# Minibinder variants against a DUF2288 domain-containing protein

The target is a DUF2288 domain-containing protein from Pseudomonadota.

Target sequence: MDSSQHIEIPTYDKLLGETARVSWAEIERMFAVGRVVEVAEPLDLIDVAQAFADDDKDRVRDWMQAGQVGHLADHNAARWAADNSLELWAVVVSPWVLVQERSKR

Starting binder: SRREALREIIEYARELAPKVNEFERQKLRVIIRYAQNALKDPGKAKENIRKAIFFIQRLKRFAEPTFRAYLEELERMAEEALAA

Computed backbone of the complex, before any changes:
Amino acid sequence: MDSSQHIEIPTYDKLLGETARVSWAEIERMFAVGRVVEVAEPLDLIDVAQAFADDDKDRVRDWMQAGQVGHLADHNAARWAADNSLELWAVVVSPWVLVQERSKR
Amino acid sequence: SRREALREIIEYARELAPKVNEFERQKLRVIIRYAQNALKDPGKAKENIRKAIFFIQRLKRFAEPTFRAYLEELERMAEEALAA
Repeated sequence: MDSSQHIEIPTYDKLLGETARVSWAEIERMFAVGRVVEVAEPLDLIDVAQAFADDDKDRVRDWMQAGQVGHLADHNAARWAADNSLELWAVVVSPWVLVQERSKR
Repeated sequence: SRREALREIIEYARELAPKVNEFERQKLRVIIRYAQNALKDPGKAKENIRKAIFFIQRLKRFAEPTFRAYLEELERMAEEALAA
């Protein structure tokens, strides 16, 4: 029986392990179909991703009402498209791509 | 010994923290936690080391070259701990 050798880790760790730095080119198509979600600082991108994965509608609603989570606005998409030096971090929670800009110094 | 190998993983990961960005530090903290859990519970040491290796292997898929090199060293150390 080899079933005892499977690896389970917490969902937070799995989502963190799937984060990647991205360029605008890598997310442009998902933006075009309305699937890019912007996550504001100071939120933990992974906490938000886990809330999406858990279908935690109350937490997502609260963040959206506070303006901390929302569909990527056109003016921010334009900024991201124009400046390849921006630090953008992404994680996919299908069908959404959650992206956080880390341009602070 | 396994315990010594685990302590070396924790020490190395902590030394990397000032050299990496905030997301990479978060990832290093998870590796440290698995190594610490392996130290705290010898009966589950291999399980926790396997979790660390699994996590490192997934991180390597997305890592930039410098961070990937750190991860390759951490993976090697974790494999030594597993085999100990």

All structures and binding effects described here are computed predictions, not laboratory measurements.

## E22R/F62H

In the starting binder, the first baseline, E22 on helix 2 grazes target R102, and F62 on helix 3 rests against target E18 and A20. Mutating both leaves predicted binding about the same, and neither mutation is kept. H62 retains both neighbours and adds a hydrogen bond to E18, while R22 brings a positive charge near R102. A gain and a penalty may cancel, or both may be small.

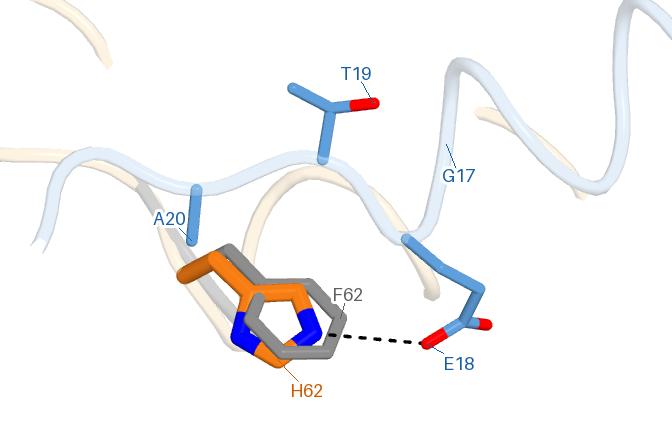
F62H beside target E18 and A20, with the old side chain gray, the new one orange and target residues blue. Each close-up shows one of several predicted models, with close polar atoms joined by dashes; the description keeps to bonds found in a majority of the models.

## F54K

Binder F54, on helix 3, lies against I7 and I9 in a loop near the target's N-terminus. With lysine here, the variant is less likely to bind, by the model, and is set aside. K54 touches I7 and hydrogen bonds to its backbone, but both this position and binder Y34 lose contact with I9. The new polar bond probably cannot replace an aromatic ring covering these hydrophobic side chains.

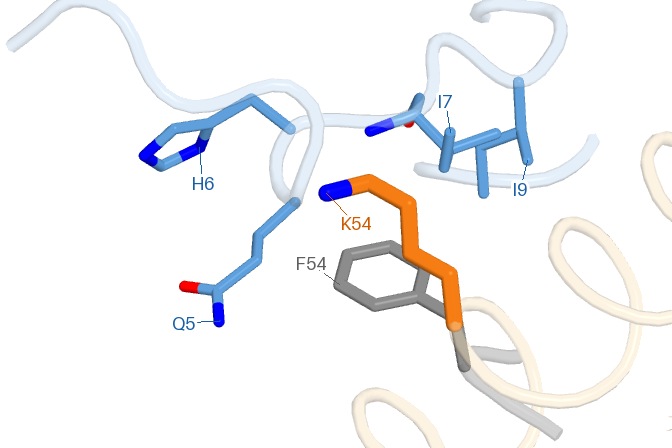
F54K with target I7 and I9.

## V30H/R58Y/F62H

Binder V30 on helix 2 touches target D13. On helix 3, R58 forms a salt bridge with target E18, and F62 contacts target E18 and A20. The triple mutation is predicted to impair binding severely, so the baseline stands. The model cannot place the variant reliably, leaving its contacts unknown. Crowding by the larger ring at position 30 is one possible cause, but no mutation can be singled out.

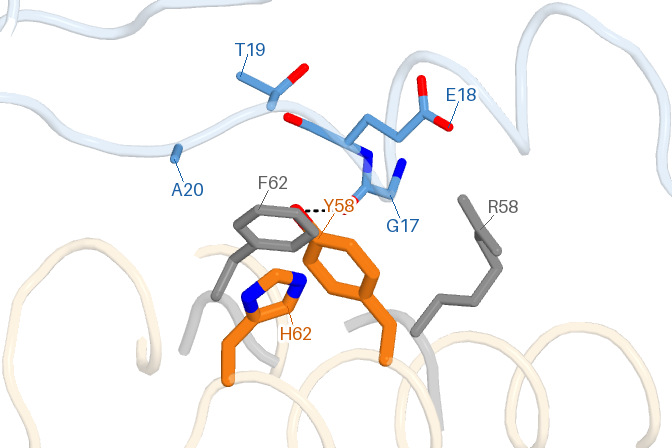
R58Y and F62H near target G17, E18 and A20.

## Q26D/R58H/E64W

On binder helix 2, Q26 hydrogen bonds to target Y12 and touches target L16. Binder R58 pairs with target E18, and the binder's loop residue E64 just reaches target R21. By the model, this variant is less likely to bind, and it is dropped. D26 keeps L16 but loses the hydrogen bond, H58 meets target G17 and E18 without a salt bridge, and W64 lies against R21. The added surface may not offset the polar changes, although their separate effects are unresolved.

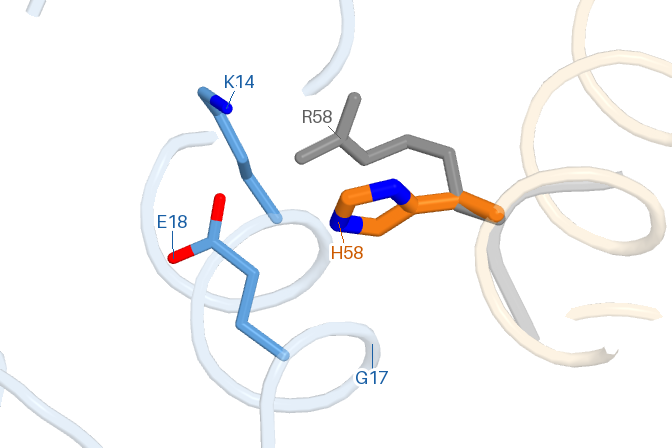
R58H with target K14, G17 and E18.

## E22Q/Q26F/F55K

Binder E22 makes marginal contact with target R102, and binder Q26 engages target Y12 and L16. F55, on binder helix 3, covers D13 and G17 of a target helix. A large loss of binding is predicted, and the baseline is unchanged. No dependable bound structure emerges. Glycine leaves the helix backbone exposed, a surface that plausibly suits a flat ring better than a charged lysine, but the other mutations may contribute.

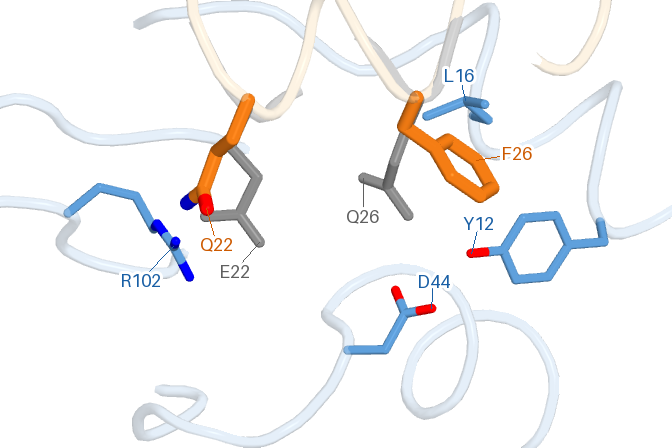
Q26F and E22Q laid onto the baseline pose, near target Y12, L16, D44 and R102.

## K27F/R33V

Both positions lie on binder helix 2, where K27 runs along target L16 and hydrogen bonds to target T19, and R33 forms a salt bridge with target D13. The model finds the variant far less likely to bind, and it is discarded. Its position on the target is uncertain. Neither new side chain can donate a hydrogen bond or pair with a charge, so the loss may reflect the removal of either polar anchor or both.

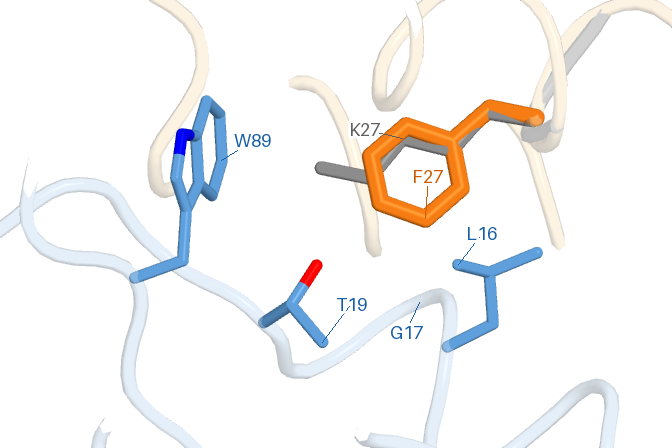
K27F superimposed on the baseline pose, with target L16, G17, T19 and W89.

## K27N

Here binder K27, the partner of target L16 and T19, is mutated alone. Asparagine is predicted to impair binding greatly, so lysine stays. N27 still touches L16 but makes no hydrogen bond to T19. Nearby, binder Q26 loses its bond to target Y12, and binder F23 gains contact with T19. The site appears to depend on lysine's long reach and terminal amino group, which a short, neutral amide cannot reproduce.

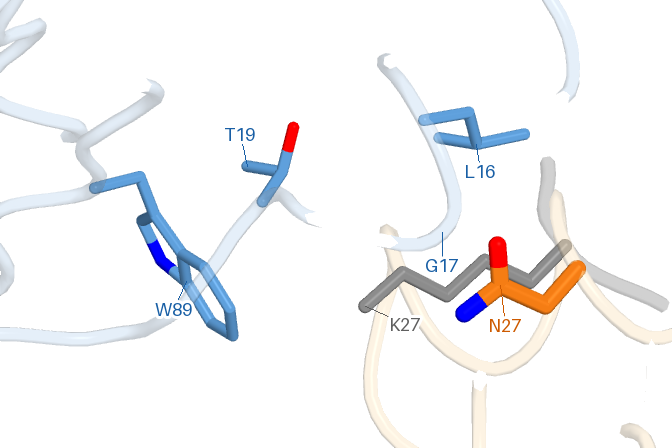
K27N beside target L16, G17 and T19.

## F23H/L59S/E64Q

Binder F23, on helix 2, sits against target L45, W89 and R102. Binder L59 on helix 3 touches target G17, and binder E64 brushes target R21. Together these mutations are predicted to improve binding, and the variant becomes the baseline.

H23 keeps W89 and R102 but leaves L45, while S59 and Q64 make only faint contact with G17 and R21, respectively. Binder K27 loses a hydrogen bond to target T19, although it has one to that residue's backbone in the new baseline. These mostly reduced contacts do not explain the gain.

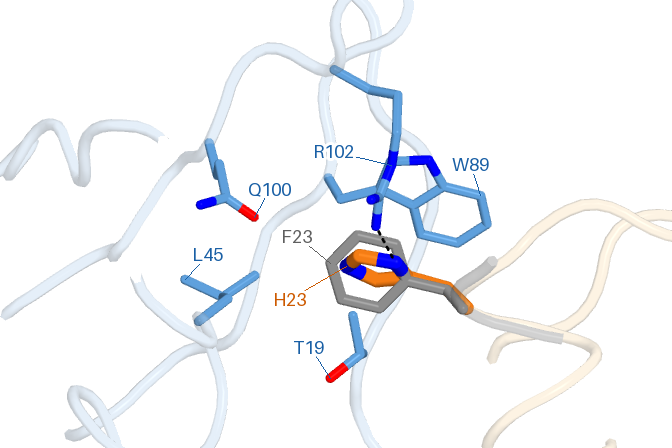
F23H among target L45, W89 and R102.

## V30K/F55N/R58G

In the new baseline, binder V30 meets target D13, binder F55 spans target D13, L16 and G17, and binder R58 pairs with target E18. Replacing all three makes binding much less likely, by the model, and the variant is rejected. There is no trustworthy pose to inspect. Removing the ring at position 55 could uncover the target helix, and glycine could destabilize binder helix 3, but neither effect is isolated.

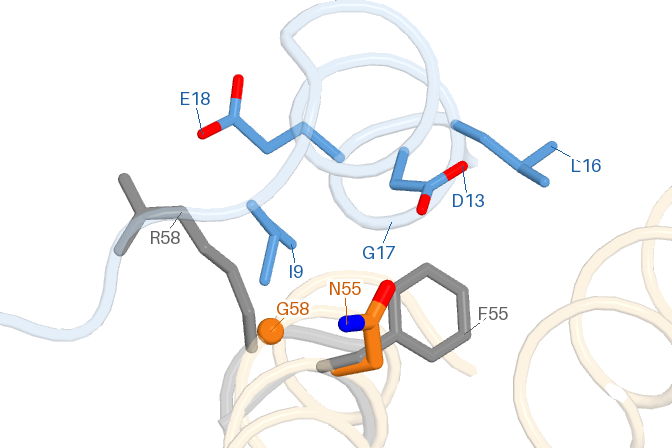
F55N and R58G laid onto the baseline pose, with target D13, L16, G17 and E18.

## K51W/R58N

On binder helix 3, K51 contacts target I9 and R58 makes its salt bridge with target E18. Predicted binding is essentially unchanged by this pair, which is not carried forward. W51 extends over target I9 and P10, and N58 hydrogen bonds to E18. Elsewhere, binder Y34 loses I9 and binder F55 loses target L16, perhaps offsetting the added surface. The salt bridge at position 58 seems dispensable, at least in this combination.

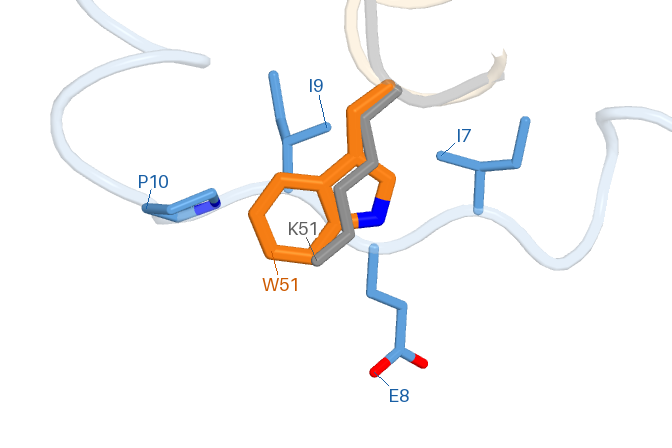
K51W next to target I7, I9 and P10.

## K27R/Y34R

Binder K27 touches target L16 and bonds to the backbone of target T19. Further along helix 2, Y34 contacts target I9 and hydrogen bonds to target D13. The two arginines are predicted to impair binding sharply and are not kept. The model settles on no clear bound arrangement. Arginine preserves the charge at position 27, but its broad tip may fit poorly, and the loss of tyrosine's ring could matter as much.

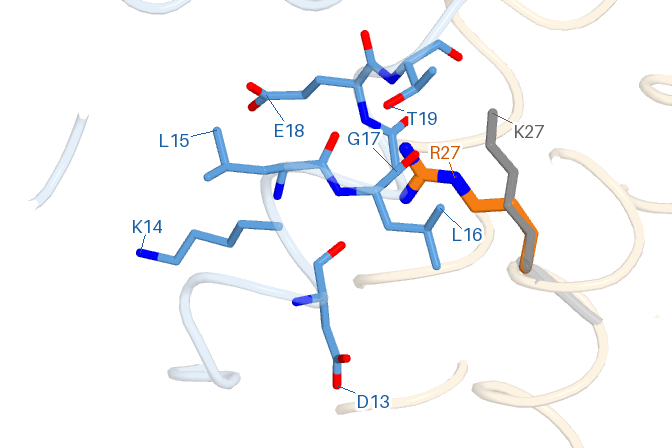
K27R placed on the baseline pose, alongside target L16, G17 and T19.

## Q64E

This mutation restores the starting glutamate in the binder loop, where Q64 only skims target R21. The variant is about as likely to bind as the baseline, by the model, and Q64 remains. E64 makes equally slight contact, which probably explains why its complementary charge adds nothing. The result also suggests that E64Q contributes little to the gain from F23H/L59S/E64Q.

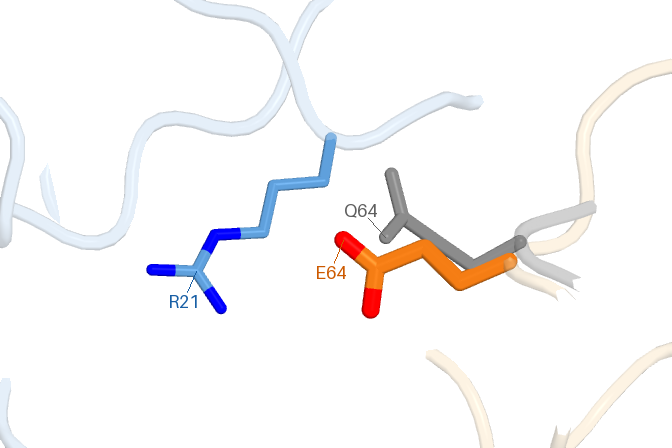
Q64E near target R21.

## K51F

Binder K51, which lies against target I9, is now mutated by itself. The model predicts that phenylalanine impairs binding, so the baseline keeps lysine. F51 reaches target I7 as well as I9, and the contacts therefore do not account for the decline. More hydrophobic contact with this target loop is not automatically favored.

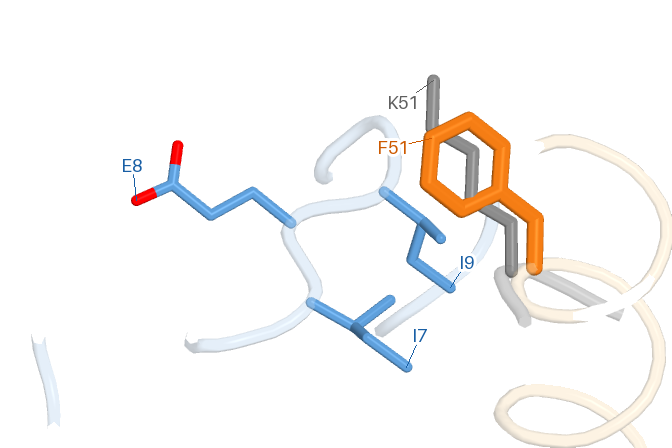
K51F with target I7, E8 and I9.

## Q26H

Binder Q26 hydrogen bonds to target Y12 and rests on target L16. Histidine has no clear effect on predicted binding and is not adopted. H26 lies against both Y12 and L16 without the hydrogen bond. Either ring contact compensates for that bond, or the bond contributes little in the first place.

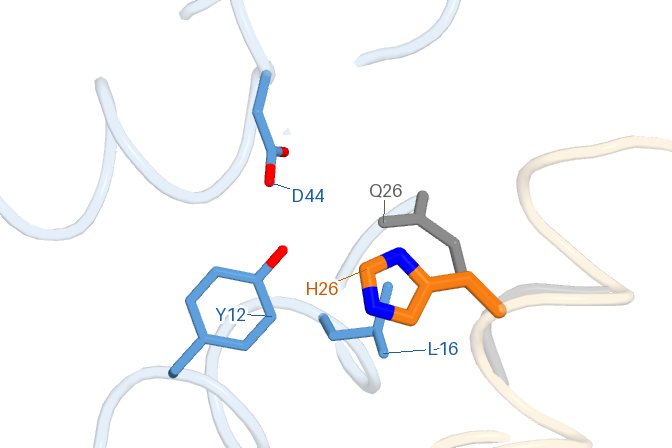
Q26H beside target Y12 and L16.

## N21K

Binder N21 sits in the loop before helix 2 and touches W89 on a target strand. With lysine, the variant is more likely to bind, by the model, and it becomes the baseline. K21 keeps the W89 contact and forms a salt bridge with target E87, while binder E24 also comes against W89. The new charge pair plausibly outweighs the lysine's proximity to the positively charged target residues R21 and R105.

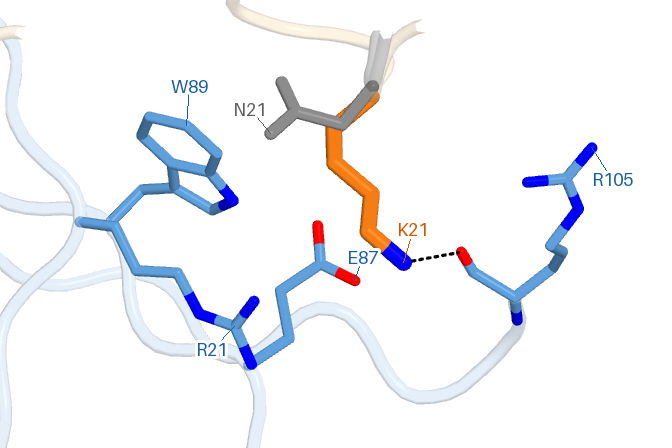
Binder N21K among target R21, E87, W89 and R105.

## H23L/R58I

Binder H23 contacts target W89 and R102, and binder R58 is paired with target E18. The double mutation is predicted to improve binding and is carried forward as the baseline.

L23 leaves R102 and nestles among target T19, A20, R21 and W89, while I58 trades the salt bridge for nonpolar contact with target G17 and E18. The start of helix 2 also rearranges. Binder E24 forms a salt bridge with target R21, binder K21 leans on that same arginine, and binder E22 replaces both against W89. Binder Q26 loses its bond to target Y12. A closer fit around L23 may drive the gain, but its share cannot be separated from that of I58.

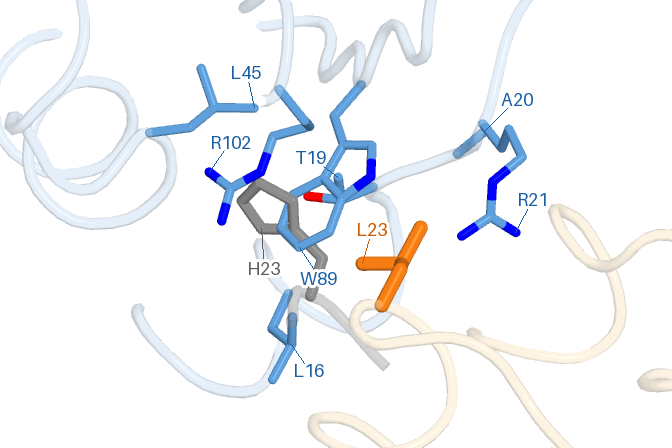
H23L with target T19, A20, R21, W89 and R102.

## I58L/F62I

On binder helix 3, I58 meets target G17 and E18, and F62 covers target E18 and A20. The model sees little difference in binding, and the baseline holds. L58 contacts target K14 instead, and I62 keeps only A20. Since both positions give up E18 at no evident cost, this end of the helix appears to tolerate several nonpolar shapes.

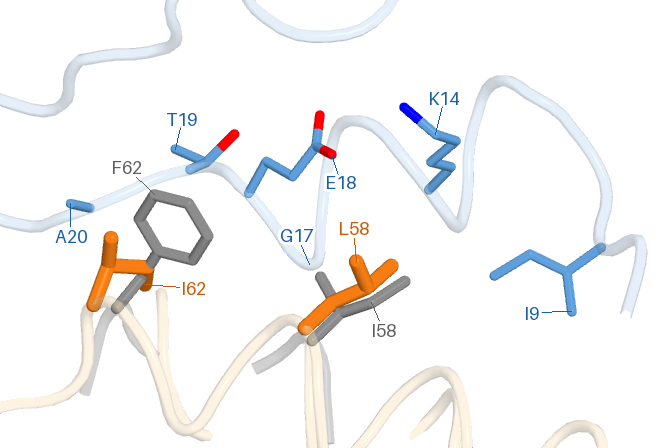
I58L and F62I near target K14, G17, E18 and A20.

## S59L/Q64M

Binder S59 and Q64 lie at the fringe of contact with target G17 and R21, respectively. Mutating them neither improves nor impairs predicted binding appreciably, so both stay as they are. L59 regains contact with G17, and M64 has no persistent partner. Binder K27 loses a hydrogen bond to the G17 backbone and binder I58 loses target E18, which may cancel any benefit from the leucine.

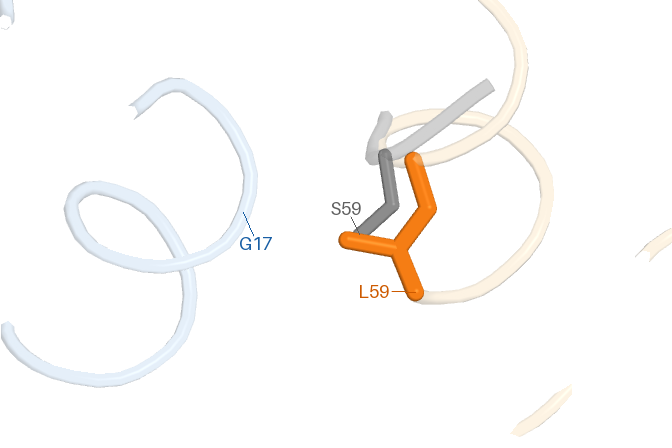
S59L facing target G17.

## L23K/K51E

Binder L23 is surrounded by target T19, A20, R21 and W89, and binder K51 touches target I9. By the model, this variant is far less likely to bind, and it is not retained. Its bound geometry cannot be assigned with confidence. Lysine at position 23 would put a positive charge in a close-fitting site beside target R21, a plausible penalty, although the charge reversal at position 51 may also be responsible.

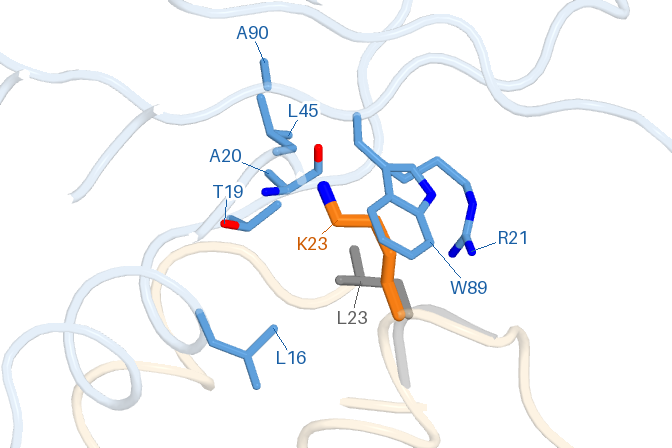
L23K overlaid on the baseline pose, with target T19, A20, R21 and W89.

## Final design and target preferences

The best design overall is the baseline reached with H23L/R58I. It differs from the start by N21K/F23L/R58I/L59S/E64Q and is far more likely to bind, by the model, with a confidently predicted interface.

Final binder: SRREALREIIEYARELAPKVKELERQKLRVIIRYAQNALKDPGKAKENIRKAIFFIQISKRFAQPTFRAYLEELERMAEEALAA

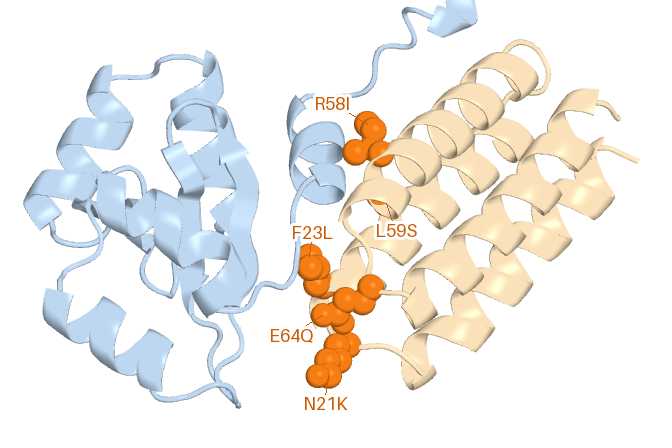
The final complex, with the target pale blue, the binder pale orange and side chains that differ from the start as orange spheres.

The predictions favor a binder that lays two helices along target residues I7 to R21 and also reaches target W89. The clearest requirements, each supported by a single mutation, are at binder positions 27 and 54. Lysine at 27 lies along target L16 and bonds to the backbone of target G17 and T19, and phenylalanine at 54 covers target I7 and I9. Around target D13, the favored binder residues are a compact V30, a salt-bridging R33, a hydrogen-bonding Y34 and an aromatic F55, though the evidence for these comes only from combined mutations.

Near target R21 and W89, the predictions favor lysine at binder position 21 and leucine at 23, the latter tested together with isoleucine at 58. An acidic E24 on the binder pairs with target R21. Binder positions 58, 59, 62 and 64 accept more than one side chain, and position 26 accepts histidine, so not every salt bridge or hydrogen bond needs preserving.

The mutations to avoid, by the model, are asparagine at 27, lysine at 54 and phenylalanine at 51. Every combination that replaces K27, puts a polar residue at 55 or enlarges V30 also carries a large predicted penalty, as does L23K/K51E.